Q: What is the target, and where does the binder sit?

A: The target is a putative lumazine-binding protein from Pseudomonadota, possibly one domain of it. The binder, a nanobody, covers a site where helix, strands and loops bring charged and hydrophobic side chains together. However plausible, the structures and binding effects described here are predictions, not measurements.

Q: Here are the sequences, each numbered sequentially rather than by an antibody scheme.

Target: MSRLTALEAAIQAYLDTMYDGDLARFDQVFHPTAQLHGWREGKAICWPLAQYRELTAGRPSAKASGAQREEAILSLDLASDRSAIAKVRVRMGKMVFVDYLIFALLDGRWQITAKQFEPDA

Starting nanobody: EVQLVESGGGLVQAGGSLRLSCAASGFTSGFDDMGWYRQAPGKQRVVVASIWWDDGEYYPDSVKGRFTISRDNAKNTVYLQMNSLKPEDTAVYYCAKRTIEGNKRYDHWGQGTQVTVSS

Predicted structure:
């Protein structure tokens, strides 16, 4: 599998996890040290991965709620065969976000090490 | 210190409406998960509405279409609009907020407000 094809598969796994809340896949997609930053109503949000995991685990998933999926890959930028950025658009609850996902190839697997999220109007 | 104060309960005739408010203080973030629960005499406390950090909402079938949760994050206040009230909605209504520190969840409860729906 090419590095680009593997990266596209990791992004799809991220999008699937955001939809179905599968915590086993969540733990494979995110590196344990990952940090999330984002904005709501002009206020900064800062979550270590453990906190984001508990937020995900503590609610019904979009799939369990019967929500329609709304997602797109907007851009990919590979700096090397081990470092990349993906820009995606994804529905979360009643909101749509643009996520910047920082990927590293660690232990033979693309993993997210940072997520910056911004509400999309 | 986390404090939740409910208001807006009372006596109402069946078919009527009430709006509950819950003012939250002592929190550092305005986008925590919040909810409304109720407890009828001799019953367990059950959820009637939830709202999450991304404004997703949940309602059990018993109140869906009649109850609406909303919040004003600038005021740290969550609301429950209750329409088409029935005698079976009679209960003490509690506001709840979940905070997360590290990987641990903490649930915070208000004192409750009585809602009585007469036939």
């Amino acid at each position: 599998m090419s590095r680009l094809t593997a990266l596209e598969a990791a992004i799809q796994a991220y999008l699937d996890t955001m939809y179905d809340g599968d915590l086993a896949r969540f733990d494979q997609v995110f590196h344990p040290t990952a940090q999330l930053h984002g904005w709501r109503e002009g206020k900064a949000i800062c979550w270590p991965l453990a906190q984001y995991r508990e937020l995900t685990a503590g609610r019904p998933s979009a799939k369990a709620s019967g929500a329609q999926r709304e997602e797109a890959i907007l851009s990919l930028d590979l700096a090397s065969d081990r470092s990349a950025i993906a820009k995606v658009r994804v529905r979360m609850g009643k909101m749509v976000f643009v996520d910047y996902l920082i990927f590293a190839l660690l232990d033979g697997r693309w993993q997210i090490t940072a997520k910056q999220f911004e509400p999309d109007a | 210190e986390v404090q939740l104060v409910e208001s807006g309960g009372g006596l109402v005739q069946a078919g009527g409406s009430l709006r509950l408010s819950c003012a939250a203080s002592g929190f550092t973030s305005g986008f925590d998960d919040m909810g409304w629960y109720r407890q009828a005499p001799g019953k367990q406390r059950v959820v009637v509405a939830s709202i999450w950090w991304d404004d997703g909402e949940y309602y059990p079938d018993s109140v869906k279409g009649r109850f609406t949760i909303s919040r004003d994050n600038a005021k740290n206040t969550v609301y429950l609009q209750m329409n088409s009230l029935k005698p079976e909605d009679t209960a003490v209504y509690y506001c709840a907020k979940r905070t997360i520190e590290g990987n641990k969840r903490y649930d915070h409860w208000g004192q409750g407000t009585q809602v009585t729906v007469s036939s």

How do they meet?

A: In CDR1, F31 rests against target R40, E41 and K43. CDR2 reaches target W47 and F97 and forms salt bridges with target R40, R59 and K94. CDR3 lies along the target helix around E54.

Q: The first candidate changes the nanobody from W to E at position 52 and G to H at position 102. What happens?

A: Computed binding goes down sharply, and no reliable pose emerges. Binder W52 lay against target R59 and P60, while G102 only grazed the helix. Losing the aromatic surface may matter, though neither mutation is tested alone.

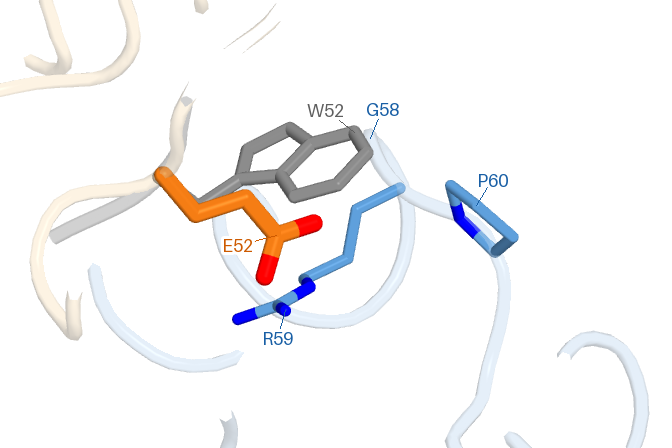
W to E at position 52, overlaid on the parent's pose, with the old side chain gray, the new one orange and target G58, R59 and P60 blue. Here and below, any dashes link polar atoms that lie close in one sampled model; the text counts only contacts that most of the models share.

Q: What about F to L at position 31 and D to G at position 54?

A: The calculation strongly disfavors them and cannot place the binder with confidence. Binder D54 formed a salt bridge with target R59 and hydrogen bonds to the backbone of target G93 and K94. Glycine lacks the carboxylate, and leucine probably covers less of the target than F31 did.

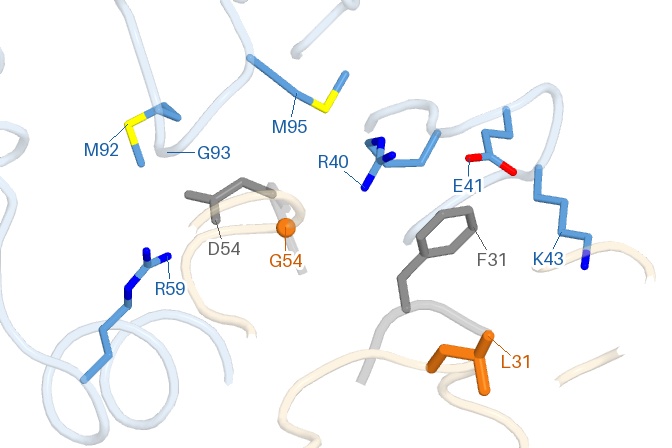
D to G at position 54 and F to L at position 31, on the parent's pose near target R40, E41, R59 and G93.

Q: And W to R at position 52, G to A at position 56 and G to E at position 102?

A: This candidate is predicted to bind far more weakly. Its placement is uncertain, but arginine would replace a ring with a positive charge beside target R59, suggesting repulsion. Both glycines made only marginal contact.

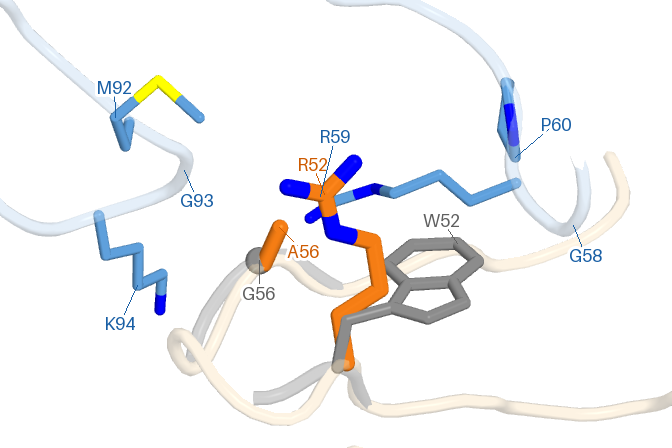
W to R at position 52 and G to A at position 56, on the parent's pose near target R59, P60 and K94.

Q: How do F to N at position 31 and R to N at position 105 fare?

A: They are predicted to destabilize the complex greatly, leaving no dependable pose. Binder R105 made a salt bridge and a backbone hydrogen bond with target E54. Short, neutral asparagine supplies neither that charge nor the broad face of F31.

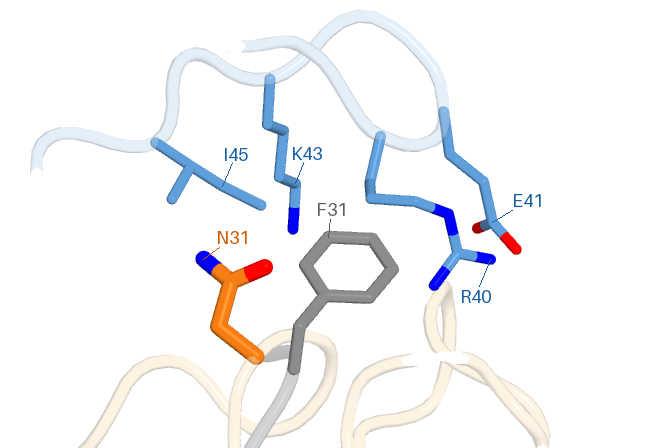
F to N at position 31, on the parent's pose near target R40, E41 and K43.

Q: What of F to Y at position 31 with G to P at position 102?

A: The pair is predicted to be very harmful. Tyrosine keeps the ring but adds a hydroxyl, and proline could constrain CDR3. Without a trustworthy pose, the cause stays open.

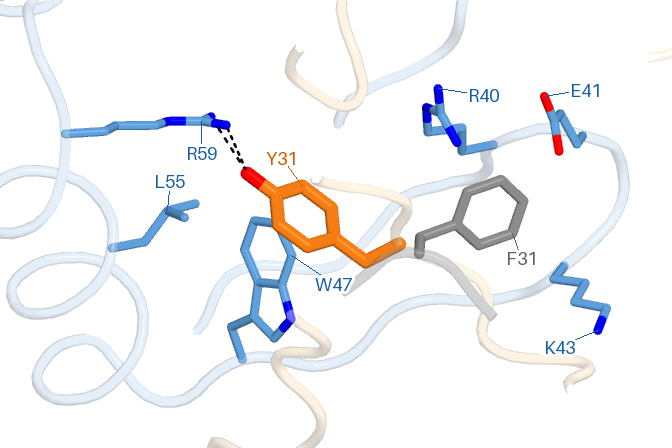
F to Y at position 31, with target R40, E41, K43 and W47.

Q: Next come F to K at position 31, G to I at position 102 and N to K at position 103. The result?

A: Computed binding goes down steeply, and the arrangement is unresolved. Binder K31 might be repelled by target R40 and K43. The replaced CDR3 residues only brushed the helix.

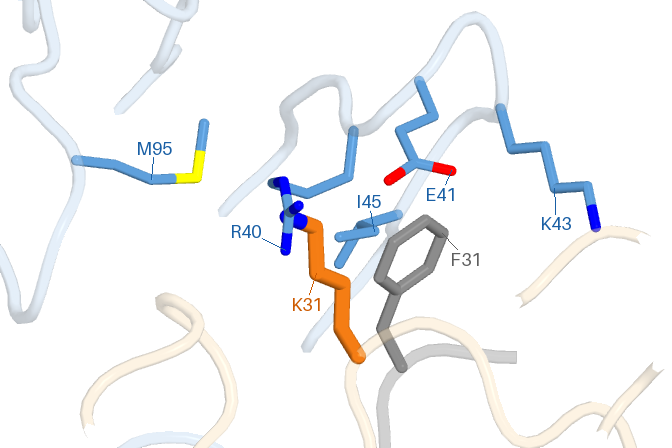
F to K at position 31, on the parent's pose near target R40, E41 and K43.

Q: And F to E at position 31, I to Q at position 100 and G to N at position 102?

A: These are heavily disfavored by the calculation, with no clear pose. Binder I100 sat against target Q51, E54 and L55. Making both it and F31 polar plausibly sacrifices packing in separate parts of the site.

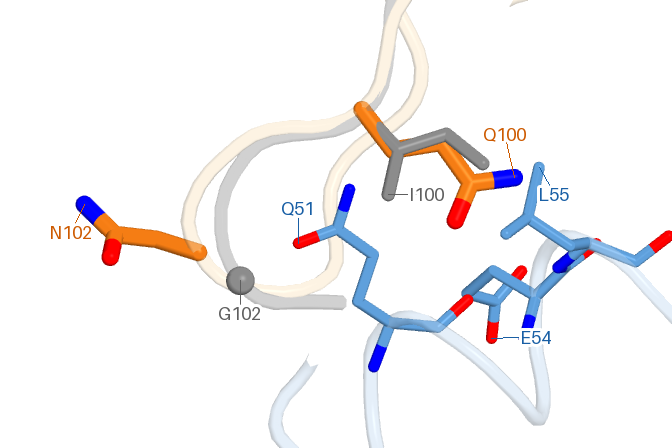
I to Q at position 100 and G to N at position 102, on the parent's pose near target Q51, E54 and L55.

Q: What follows from W to I at position 53, D to W at position 54 and E to W at position 57?

A: Much weaker binding is predicted, and the new contacts are uncertain. Binder W53 nestled against target W47 and F97, while D54 and E57 paired with target R59 and K94. The mutations remove that ring and both charges, and any of these losses could matter.

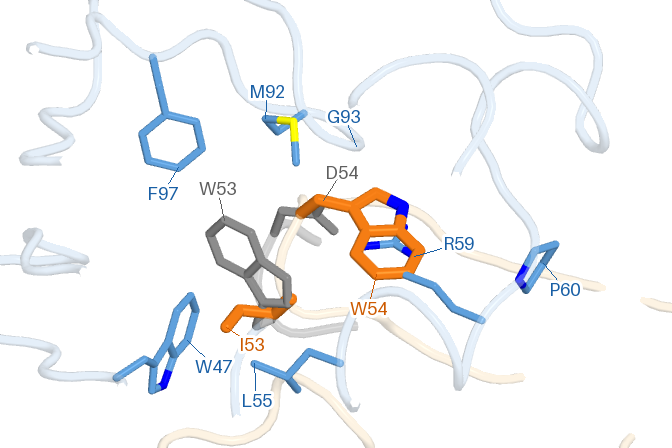
D to W at position 54 and W to I at position 53, on the parent's pose near target W47, R59 and F97.

Q: How about D to N at position 54, R to K at position 98 and N to L at position 103?

A: They are predicted to be very harmful, with no settled pose. Asparagine resembles binder D54 in shape but cannot form its salt bridge to target R59. That is a likely cost, although binder R98 and N103, which hardly met the target, might support CDR3's shape.

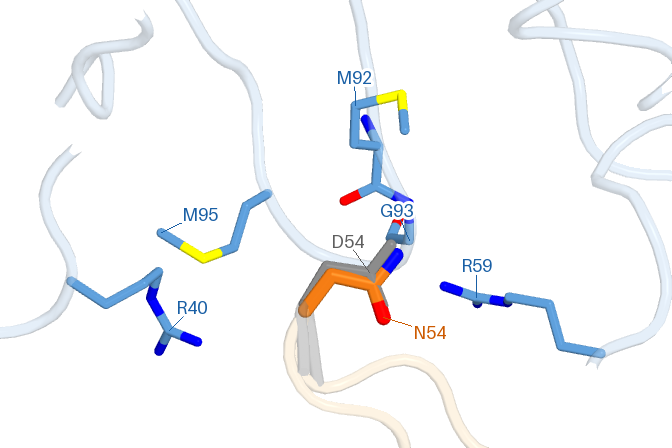
D to N at position 54, on the parent's pose near target R59, M92 and G93.

Q: And F to Y at position 31 with E to W at position 57?

A: Computed binding goes down a long way, and the starting design remains the parent. No pose is convincing. Tryptophan cannot keep binder E57's salt bridge to target K94, but its effect cannot be separated from the tyrosine's.

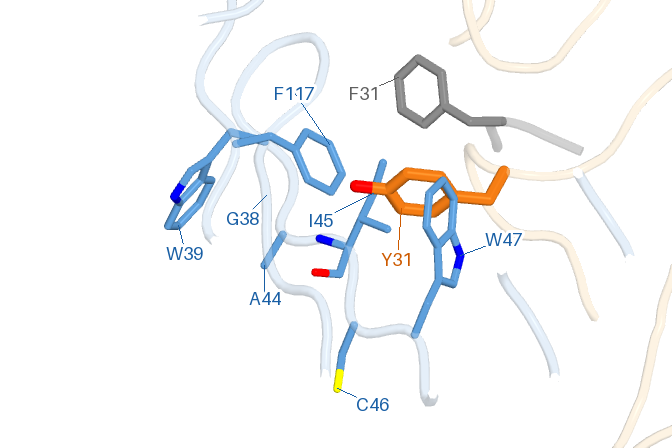
F to Y at position 31, with target W39, I45, W47 and F117.

Q: What do W to Y at position 52 and I to W at position 100 do?

A: This candidate is predicted to bind more tightly and becomes the parent. Binder Y52 still lies against target R59 and P60, and W100 meets target Q51, E54 and L55 as isoleucine did. The larger ring may cover the helix better, though either mutation could be responsible. Binder R105 loses its salt bridge to target E54.

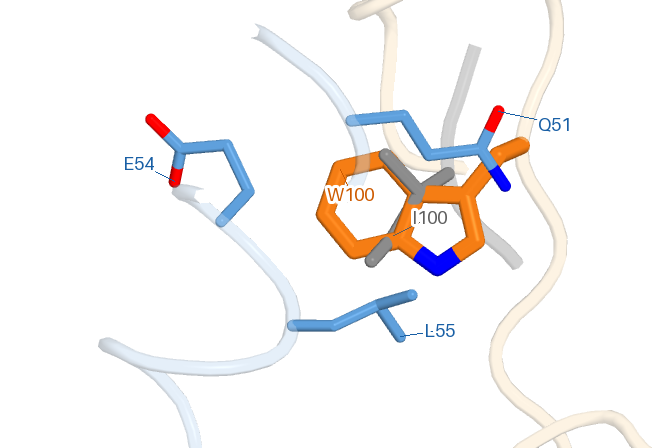
I to W at position 100, with target Q51, E54 and L55.

Q: On that parent, what about Y to F at position 58, G to D at position 102 and Y to H at position 106?

A: Computed binding goes up, and all three carry forward. Binder F58 keeps tyrosine's contact with target P60, while D102 and H106 have no lasting target contact. Binder W100 trades target L55 for A50, and R105 regains its salt bridge. CDR3 may settle differently, but the mutated residues' own contacts do not explain the gain.

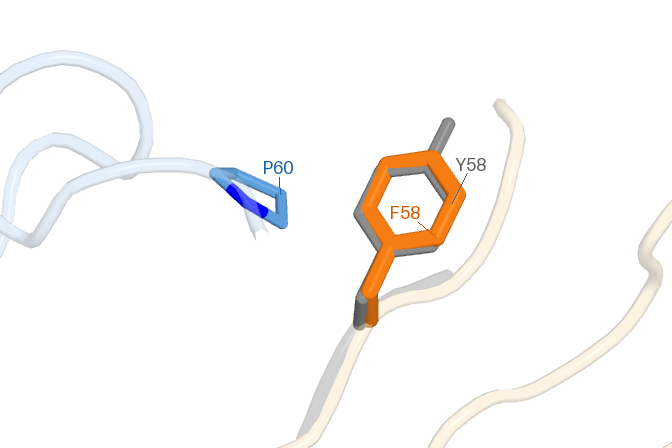
Y to F at position 58, with target P60.

Q: Then T to S at position 28 and W to H at position 100?

A: They are predicted to destabilize the complex severely, and the pose becomes unreliable. Binder T28 had no stable contact, whereas W100 covered target A50, Q51 and E54, so the smaller, more polar histidine is the likelier cause.

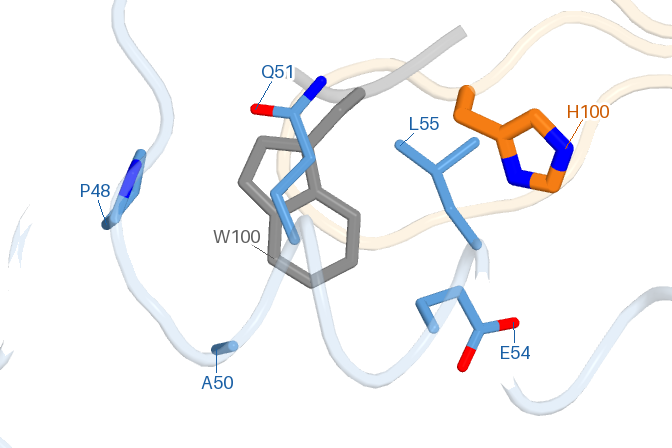
W to H at position 100, with target A50, Q51 and E54.

Q: What about F to Y at position 31, Y to F at position 52 and G to T at position 56?

A: The calculation strongly disfavors the set and gives no firm pose. A hydroxyl appears on binder F31, which in this parent also touches target I45, and another disappears beside target R59 and P60. Threonine might also strain CDR2. Their shares are unknown.

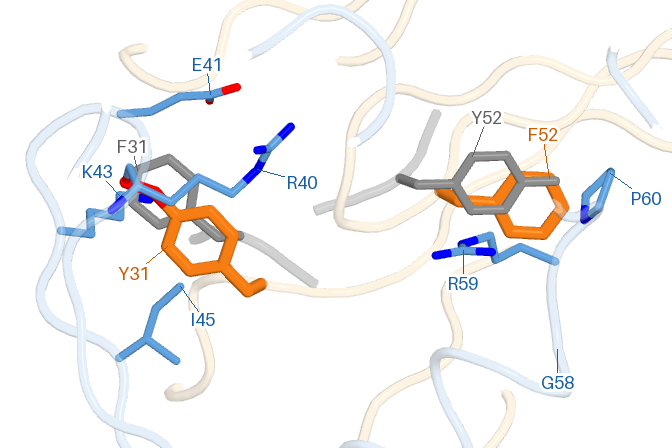
F to Y at position 31 and Y to F at position 52, with target R40, I45, R59 and P60.

Q: And T to D at position 28 with G to Q at position 56?

A: The candidate is predicted to bind much more weakly. Binder D28 gains a salt bridge to target K43, and Q56 skims the target around P60 and S61. However, binder D54 loses its hydrogen bonds to target G93 and K94 and its packing against G93. Replacing glycine may displace CDR2, costing more than the new bridge returns.

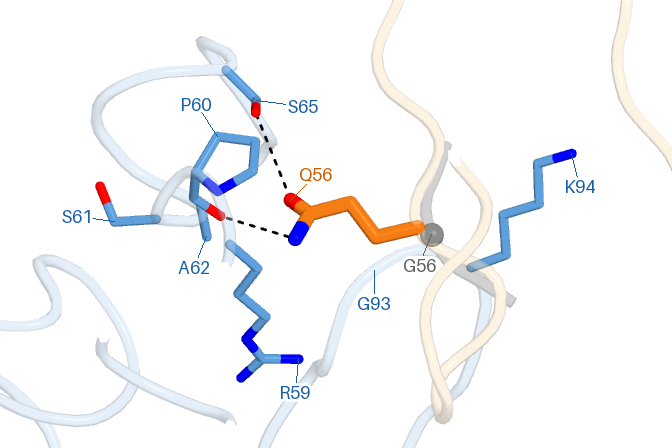
G to Q at position 56, with target R59, P60, S61, G93 and K94.

Q: How do G to I at position 30 and D to A at position 107 fare?

A: They are predicted to be helpful, making this the new parent. Binder I30 leans on target K43, where glycine made no steady contact, and lysine's hydrocarbon stem can suit such a partner. Binder A107 forms no lasting contact but could act indirectly. Binder N73 adds packing against target E41, and R105 exchanges its salt bridge for a hydrogen bond to target E54's backbone.

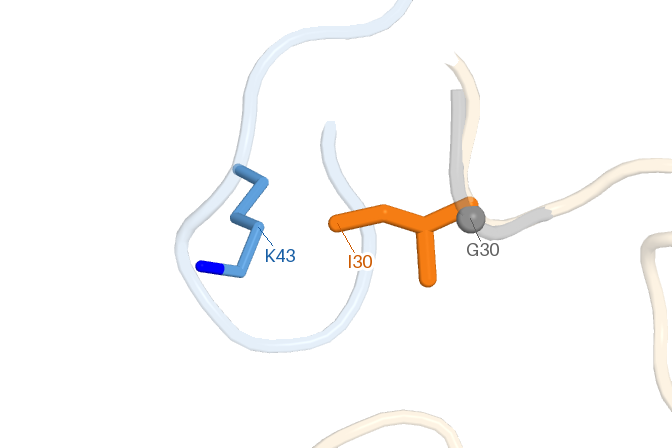
G to I at position 30, with target K43.

Q: What of D to L at position 33 and W to K at position 53?

A: Computed binding goes down drastically, with no credible pose. Binder D33 only grazed target L55, but W53 sat among target W47, L55, M92 and F97. That hydrophobic patch is probably a poor home for charged lysine.

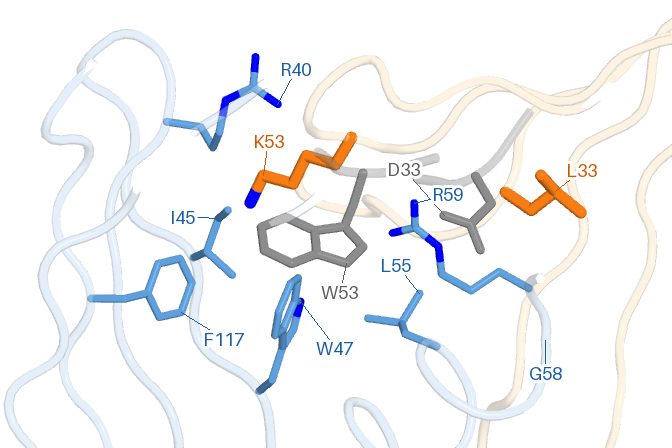
W to K at position 53 and D to L at position 33, on the parent's pose near target R40, W47 and L55.

Q: And F to Y at position 31 with W to Y at position 100?

A: This pair is predicted to be very harmful. Binder Y31 gains a hydrogen bond to target E41 but loses contact with K43, and binder N73 stops packing against E41. Binder Y100 keeps tryptophan's partners with a smaller ring. Reduced packing may contribute, but these modest shifts do not fully explain so large a drop.

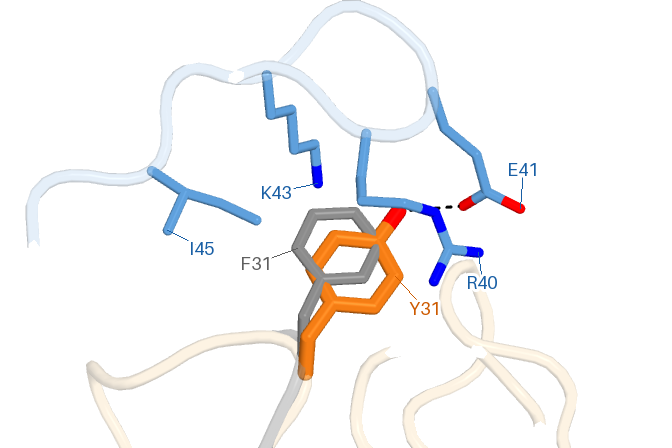
F to Y at position 31, with target R40, E41, K43 and I45.

Q: What happens with I to D at position 30 and W to H at position 53?

A: Far weaker binding is predicted, and the binder's placement is uncertain. Aspartate could in principle pair with target K43, but gives up isoleucine's nonpolar surface. Histidine probably fills the target's hydrophobic patch less well than tryptophan.

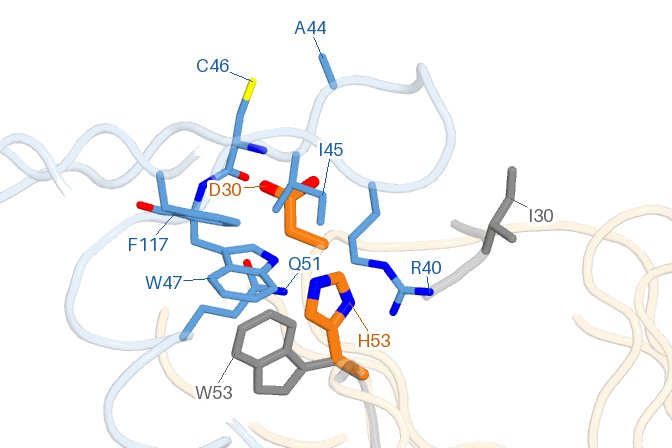
W to H at position 53 and I to D at position 30, on the parent's pose near target R40, I45 and W47.

Q: Which design comes out best overall?

A: The parent carrying I30, Y52, F58, W100, D102, H106 and A107. It is predicted to bind far more tightly than the starting nanobody, with a confidently modelled interface.

Its sequence: EVQLVESGGGLVQAGGSLRLSCAASGFTSIFDDMGWYRQAPGKQRVVVASIYWDDGEFYPDSVKGRFTISRDNAKNTVYLQMNSLKPEDTAVYYCAKRTWEDNKRHAHWGQGTQVTVSS

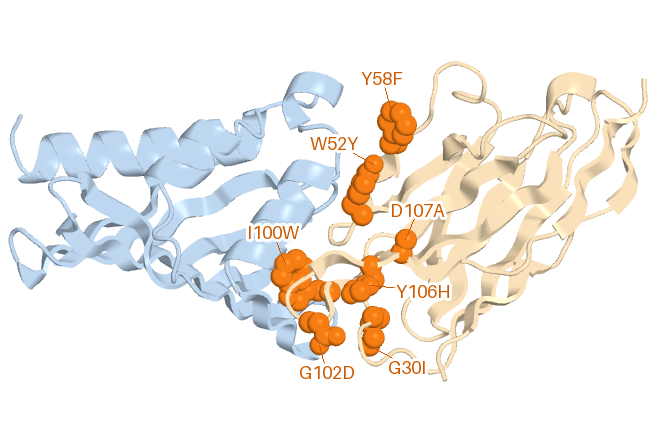
The whole final complex, with the target pale blue, the binder pale orange and side chains that differ from the start as orange spheres.

Q: So what does this target want from a binder?

A: The predictions favor an aromatic, acidic CDR2. Binder W53 occupies the hydrophobic patch and makes a backbone hydrogen bond with target R40, while the rings of Y52 and F58 meet target P60. Binder D54, D55 and E57 pair with target R59, R40 and K94 respectively, and glycine at 56 may let D54 keep its hydrogen bonds.

Around that core, they favor nonpolar bulk: binder I30 and F31 by target K43, and W100 on the helix, with R105 reaching target E54.

They disfavor candidates that replace binder F31, even with tyrosine, shrink W53, put a charge at 52, remove the acids at 54 or 57, enlarge G56, or put Q, H or Y at 100. Because every candidate combines mutations, each single-position preference remains an inference.